# Tuning a nanobody against a HEAT repeat protein

The target was a HEAT repeat domain-containing protein from Bacteroidaceae.

Target sequence: MISTIEEYIRLCDSDCRSDNRRTIVEELSHDVVSTILNHYPERLVWLAHNKRLPLEVLEILSNNETEDIRFTVAMTRRCNRKIFENLLLDKSESIRLILVRNKKL

Starting nanobody, numbered sequentially along the chain: QVQLQESGGGLVQPGGSLRLSCAASGFKSWNSTGRWYRQAPGEEREFVAFIFDIDIKINYADSVKGRFTISRDNGKNTLYLQMNSLKPEDTAVYFCVAHKGKSKQSWGQGTQVTVSS

Computed backbone of the complex, before any changes:
């Protein structure tokens, strides 16, 4: 588990591929996720790639104003019905097309 | 800040092949997402291909699946799009896009691909 924002940032910005991978596969503490959501909008694309994010966080990100963040959520294949419905109505055709091809739902 | 430069476009006959390259500078590490988009005149920008090599994830638009291959050379920090069995409807300006960690999304300037008989 990554439990401090300082550790998360260090791992993200590291030149070491295994450090970067920890930010994708390990659980992030609630405090880390909350801090990024509230204070680090430039890191939201990378946050959205984390495989352990709660679906509630993915739902928040699916409504983000930035297309690249919503695109990343669509690519995760971790959509519940609410996320799926949000993204099917997305103004970006690219996002909508990715959802149509996602047979997990 | 990441700077992206596409190359490898040109004029090709239907059924032909091209290999597009996207060279990135300004990365301190090579671990980023890579995407290709295309835009024909008067049309919206269209997703083509995506690669995230940290998670070994690759995705293609249905219109290019089986014909195009996205890849990355980690040693050269270069993103590639191998385009085979080209069709007139593939005619467009092709753009690469990259994003890592704290970096803003970066777009290249584009490279023209023209497929005509």
């Amino acid at each position: 588990m990554i439990s401090t924002i300082e550790e998360y940032i260090r791992l993200c910005d590291s030149d070491c591929r295994s450090d970067n991978r920890r930010t994708i596969v390990e659980e992030l503490s609630h405090d880390v996720v909350s801090t990024i959501l509230n204070h680090y909008p430039e890191r939201l694309v990378w946050l959205a790639h984390n495989k352990r994010l709660p679906l509630e966080v993915l739902e928040i990100l699916s409504n983000n104003e930035t297309e690249d963040i919503r695109f990343t959520v669509a690519m995760t294949r971790r959509c519940n019905r609410k996320i799926f419905e949000n993204l099917l109505l997305d103004k970006s055709e690219s996002i909508r097309l990715i959802l149509v091809r996602n047979k997990k739902l | 800040q990441v700077q992206l430069q596409e190359s490898g476009g040109g004029l090709v006959q239907p059924g032909g092949s091209l290999r597009l390259s996207c060279a990135a500078s300004g990365f301190k590490s090579w671990n980023s997402t890579g995407r290709w988009y295309r835009q024909a005149p008067g049309e919206e920008r269209e997703f083509v291909a995506f690669i995230f090599d940290i998670d070994i994830k690759i995705n293609y638009a249905d219109s290019v699946k089986g014909r195009f291959t996205i890849s990355r050379d980690n040693g050269k920090n270069t993103l590639y799009l191998q385009m085979n069995s080209l069709k007139p409807e593939d005619t467009a300006v092709y753009f690469c896009v990259a994003h890592k960690g704290k970096s803003k999304q970066s777009w290249g300037q584009g490279t023209q691909v023209t497929v005509s008989s």

Nothing was measured at the bench: all structures and effects on binding were a model's predictions.

## Mutant 1

The binder carrying Asp55 to Gly and Lys100 to Asn lost predicted affinity. In the parent (the best design so far), CDR2's Asp55 formed a salt bridge with target Lys51, while CDR3's Lys100 grazed target Cys12, Ser14, Asn20 and Trp46. The mutant could not be placed reliably, leaving the cause unclear, and was dropped.

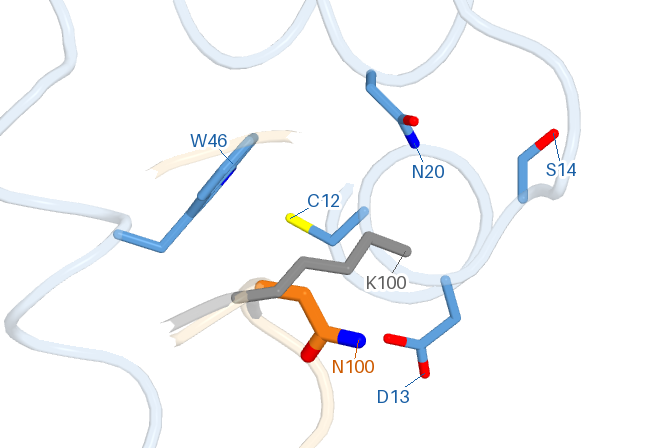
Lys100 to Asn (old side chain gray, new orange), with target Cys12, Ser14, Asn20 and Trp46 in blue. In every panel, a dashed line is a polar contact in that particular model; some don't hold up in repeat predictions, and the text doesn't count them.

## Mutant 2

With Ser29 to Ala and Gly101 to Ser, predicted affinity roughly equalled the parent's. CDR1's position 29 gave up a faint contact with target Asp15, while Ser101 in CDR3 settled against target Cys12 and Trp46. Hydrogen bonds to target Arg101 disappeared elsewhere, perhaps offsetting that packing. The parent stayed.

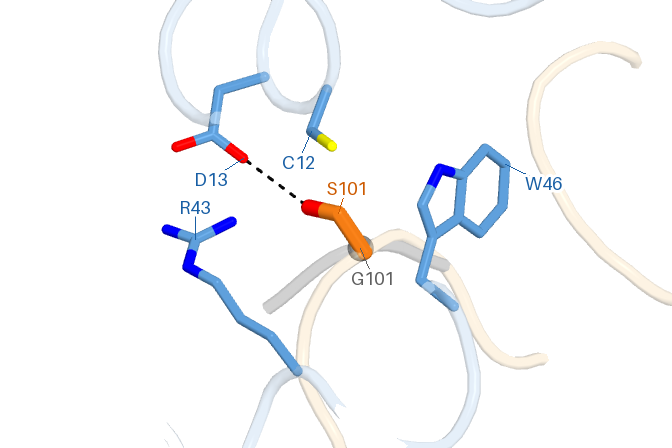
Gly101 to Ser, with target Cys12, Asp13, Arg43 and Trp46.

## Mutant 3

Asp55 to Glu with Lys102 to Ser was probably indistinguishable from the parent in modelled binding. The longer Glu55 preserved the salt bridge to target Lys51 and reached target Ile24. Position 102 in CDR3 only skimmed the target before and after. Neither mutation was kept.

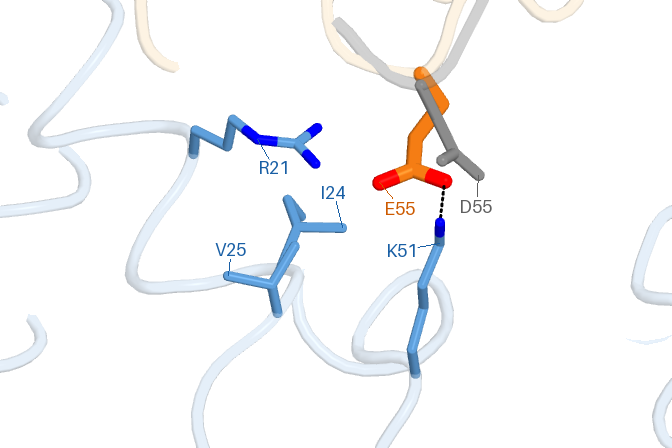
Asp55 to Glu, with target Arg21, Ile24, Val25 and Lys51.

## Mutant 4

Against this target, Ile54 to Leu, Lys100 to Asn and Gly101 to Ser were predicted to be favorable. In CDR2, Leu54 retained isoleucine's contacts with target Arg21 and Trp46 and added Arg17, Asn20 and Ile24, suggesting that its shape fitted better. Ser101 hydrogen-bonded to the target's Cys12 backbone, while Asn100 remained peripheral. The credit could not be divided, and all three entered the new parent.

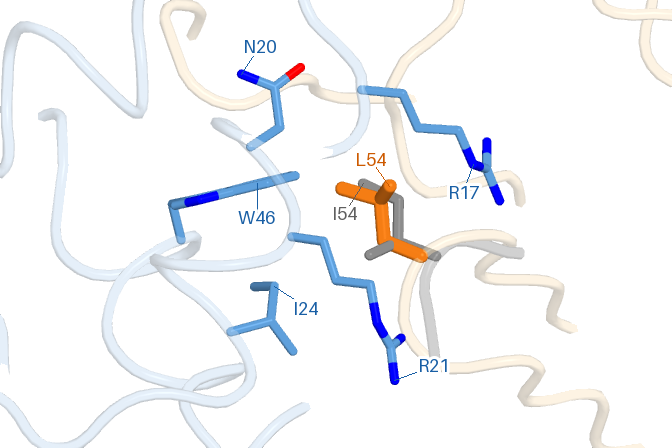
Ile54 to Leu, with target Arg17, Asn20, Arg21, Ile24 and Trp46.

## Mutant 5

Swapping in Lys102 to Arg and Lys104 to Glu, both in CDR3, gave a stronger predicted binder. Lys102 had rested against target Asp13. Arginine added a hydrogen bond to that residue's backbone and a salt bridge to target Asp15, so its broad, charged tip plausibly suited this acidic patch. Glu104 gave up lysine's contact with target Glu42. Both were carried forward.

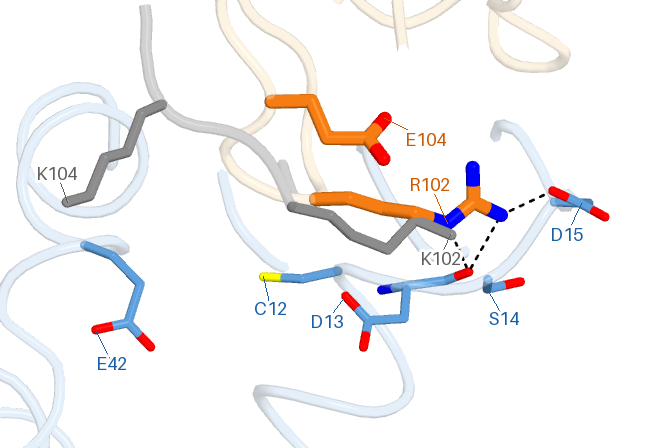
Lys102 to Arg and Lys104 to Glu, with target Asp13, Asp15 and Glu42.

## Mutant 6

Versus the parent, the Gly34 to Met and His99 to Ile mutant was predicted to be the stronger binder. Position 34 in CDR1 never held the target, and CDR3's Ile99 exchanged histidine's packing against target Val45 for glancing contacts. The benefit may have been indirect: binder Trp30 gained a hydrogen bond to target Asn20, and binder Asn31 engaged target Cys12 and Trp46. This became the parent.

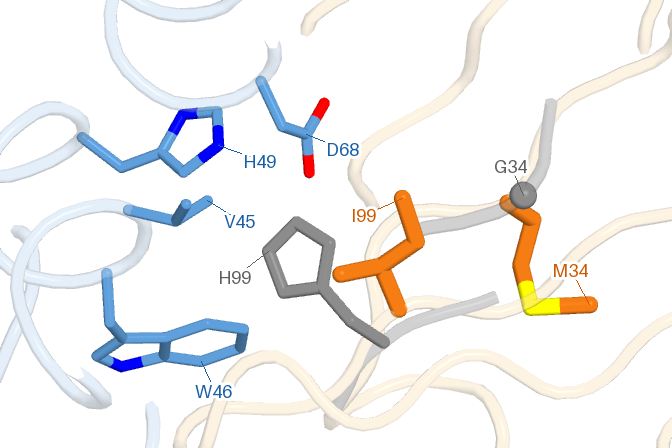
His99 to Ile and Gly34 to Met, with target Val45, Trp46, His49 and Asp68.

## Mutant 7

The CDR2 mutant combining Phe50 to Gly, Asp53 to Trp and Asn59 to Phe suffered a large loss of predicted affinity. Phe50 had covered target His49 and Met75, Asp53 had paired with target Arg17, and Asn59 had also touched Met75. Removing a ring and a charge while adding bulk could have spoiled the fit, but no trustworthy complex emerged to show how. It was discarded.

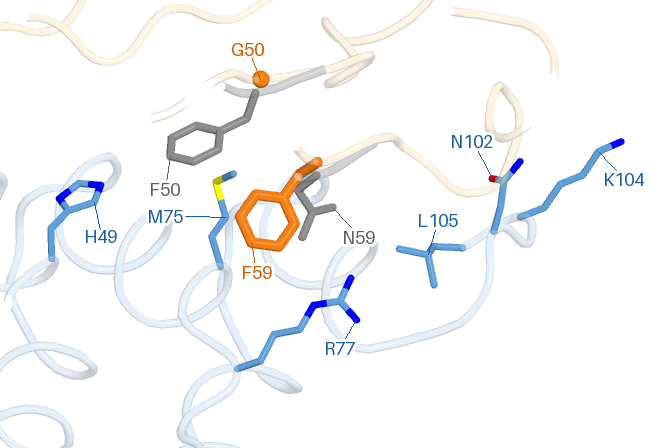
Asn59 to Phe and Phe50 to Gly, with target His49, Met75 and Arg77.

## Mutant 8

Predicted affinity with Ser32 to Asp and Ile99 to Val trailed the parent's. Both positions, in CDR1 and CDR3 respectively, lost light contact with target Trp46. Binder Trp30 also released target Arg17 and Asn20, although neighboring Asn31 picked them up. These trades offered no clear explanation, and the parent stayed.

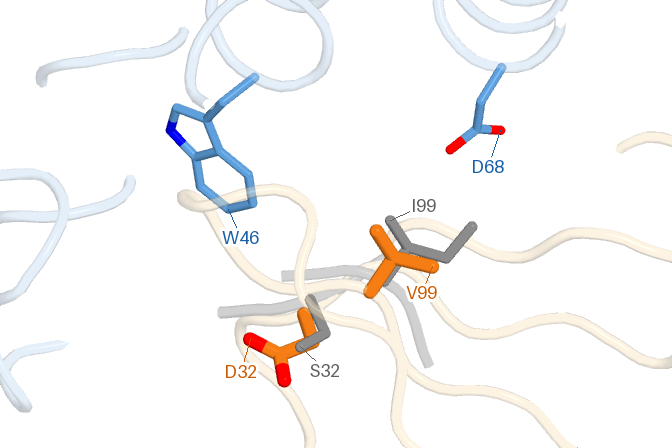
Ile99 to Val and Ser32 to Asp, with target Trp46 and Asp68.

## Mutant 9

Lys28 to Leu, Asp55 to Leu and Ser101 to Glu together came out far looser than the parent in the prediction. CDR1's Lys28 had only brushed target Asp15, whereas Asp55 had paired with target Lys51 and Ser101 had nestled against target Cys12 and Trp46. Glutamate may have been too large or too acidic there, but the mutant's placement was too uncertain to tell. None was kept.

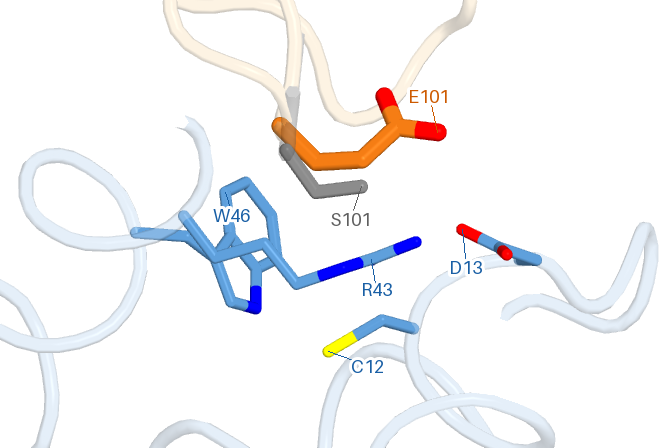
Ser101 to Glu, with target Cys12, Asp13, Arg43 and Trp46.

## Mutant 10

For this target, Leu54 to Glu, Asp55 to Glu and Ser101 to Ile were computed to be strongly unfavorable. Both CDR2 positions lost their hold, including leucine's broad packing around target Arg21, Ile24 and Trp46. Ile101 still met target Cys12 and Trp46. Since Glu55 had been tolerated in mutant 3, a charge at the hydrophobic position 54 was a likelier culprit, though bulk at 101 could have contributed. The parent stood.

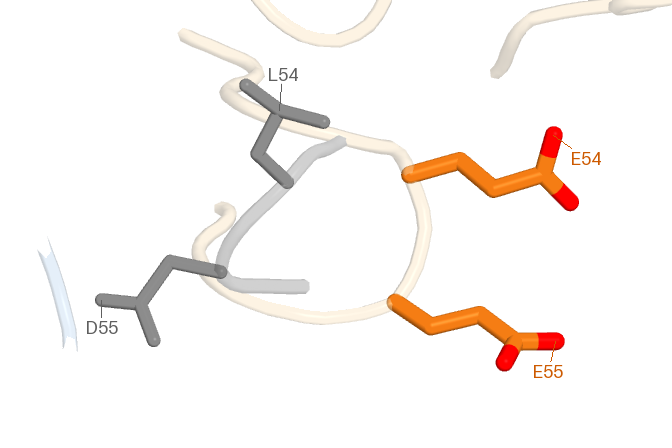
Leu54 to Glu and Asp55 to Glu, with the parent overlaid on the new pose and no target residue near enough to draw.

## Mutant 11

With Thr33 to Ile and Asp55 to Gly swapped in, the nanobody ended up a stronger predicted binder. In CDR1, Ile33 kept threonine's contact with target His49 and added Trp46, plausibly giving those rings more nonpolar surface to lean on. Gly55 replaced the salt bridge to target Lys51 with a backbone hydrogen bond. Both were adopted, although Gly55 had been dropped with mutant 1, where its partner and parent differed.

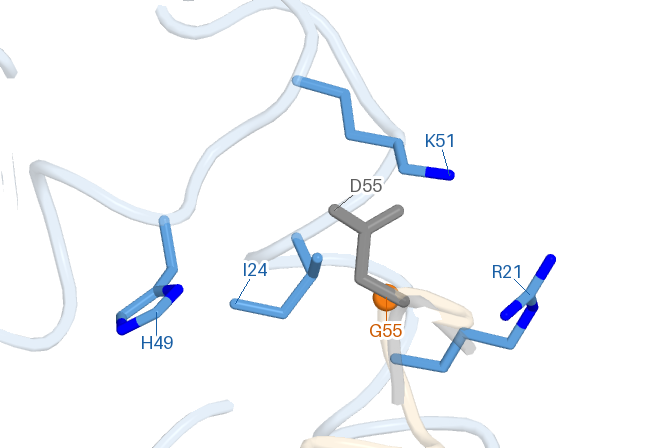
Asp55 to Gly, with target Arg21, Ile24, His49 and Lys51.

## Mutant 12

Next to the parent, the Ser29 to Gly and Phe52 to Tyr mutant was expected to bind far more weakly. CDR2's Phe52 had sat among target Ile24, Trp46 and His49. Tyrosine left His49 and hydrogen-bonded to the target backbone at Asn20 and Arg21, and the binder shifted, perhaps to satisfy the new hydroxyl. Gly29 also lost serine's contact with target Asp15. Both were rejected.

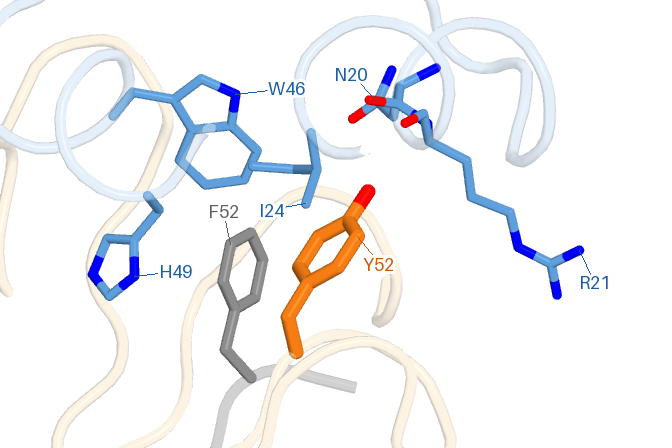
Phe52 to Tyr, with target Asn20, Arg21, Ile24, Trp46 and His49.

## Mutant 13

The Phe50 to Arg and Ser101 to Ile mutant lost a great deal of predicted affinity. Arg50 still reached target Met75 but not His49, suggesting that a flexible, charged chain replaced the ring poorly. Ile101 added packing against target Asp13 but lacked serine's hydrogen bond to target Arg43. Either could have been responsible, and neither was retained.

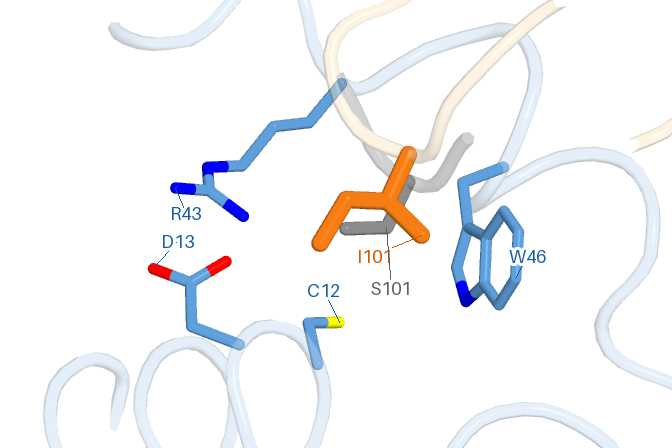
Ser101 to Ile, with target Cys12, Asp13, Arg43 and Trp46.

## Mutant 14

Modelled affinity with Leu54 to Ile and Lys57 to Gly fell short of the parent's. Both CDR2 positions disengaged, 54 from target Asn20, Arg21 and Trp46, and 57 from target Thr76. Isoleucine had made contacts at 54 in the starting design, so its shape alone seemed an incomplete explanation, and glycine may have loosened the loop. The parent remained.

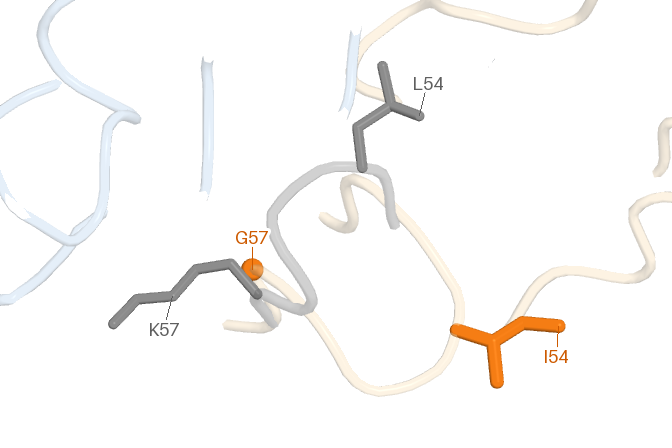
Leu54 to Ile and Lys57 to Gly, with the parent overlaid on the new pose and no target residue near enough to draw.

## Mutant 15

Phe50 to Tyr with Asp53 to Asn was flagged as looser than the parent in predicted binding. Tyr50 stayed against target Met75 but hydrogen-bonded to His49 instead of packing against it. Neutral Asn53 gave up the salt bridge to target Arg17, and CDR1 lost contacts with target Asp15. The new hydrogen bond apparently did not cover these losses, and the mutant was set aside.

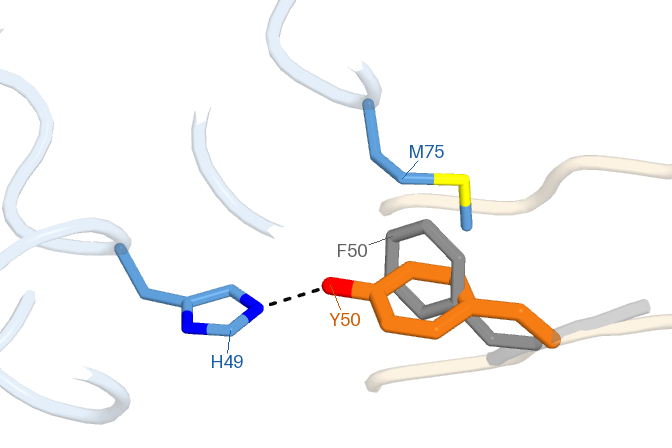
Phe50 to Tyr, with target His49 and Met75.

## Mutant 16

Phe52 to Ser, Ile99 to Val and Ser101 to Trp were predicted to be highly unfavorable for binding. They removed the ring lying against target Ile24, Trp46 and His49, trimmed a marginal contact residue, and put bulk where serine had fitted beside target Cys12. A cavity and crowding were plausible causes, but no dependable binding arrangement was found. The parent was kept.

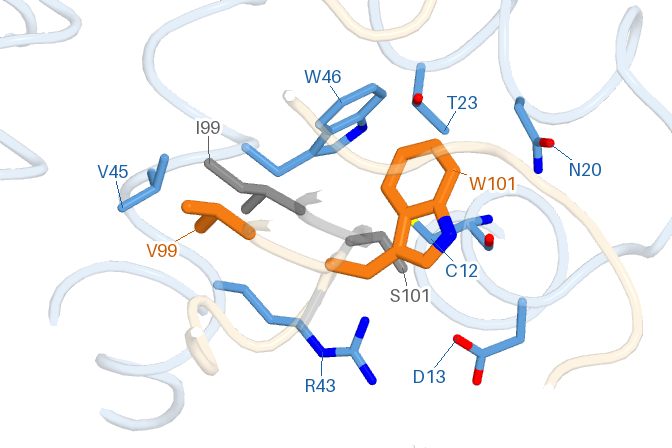
Ser101 to Trp and Ile99 to Val, with target Cys12, Asp13, Arg43, Val45 and Trp46.

## What the target wanted

The best design was mutant 11, which also inherited the mutations of mutants 4, 5 and 6 and was predicted to bind far better than the starting nanobody.

Final sequence: QVQLQESGGGLVQPGGSLRLSCAASGFKSWNSIMRWYRQAPGEEREFVAFIFDLGIKINYADSVKGRFTISRDNGKNTLYLQMNSLKPEDTAVYFCVAINSRSEQSWGQGTQVTVSS

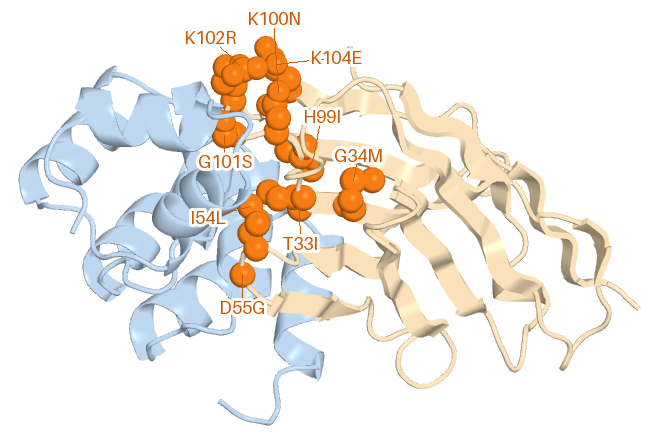
The final complex, with the target pale blue, the binder pale orange and side chains that differ from the start as orange spheres.

The predictions favored a hydrophobic center on the binder: Ile33, Phe52 and Leu54 around target Trp46, and Phe50 across target His49 and Met75. Around it, binder Asp53, Arg35 and Arg102 met opposite charges on target Arg17, Asp68 and Asp13, respectively, while binder Lys57 held target Thr76. Small, polar serine suited binder position 101, and position 55 did not need an acid.

The predictions disfavored designs that replaced the binder's Phe50 or Phe52, even with tyrosine, put a charge at 54, removed the acid at 53 or enlarged 101. Every mutant combined mutations, so these preferences were inferred from patterns across designs, with no single mutation tested alone.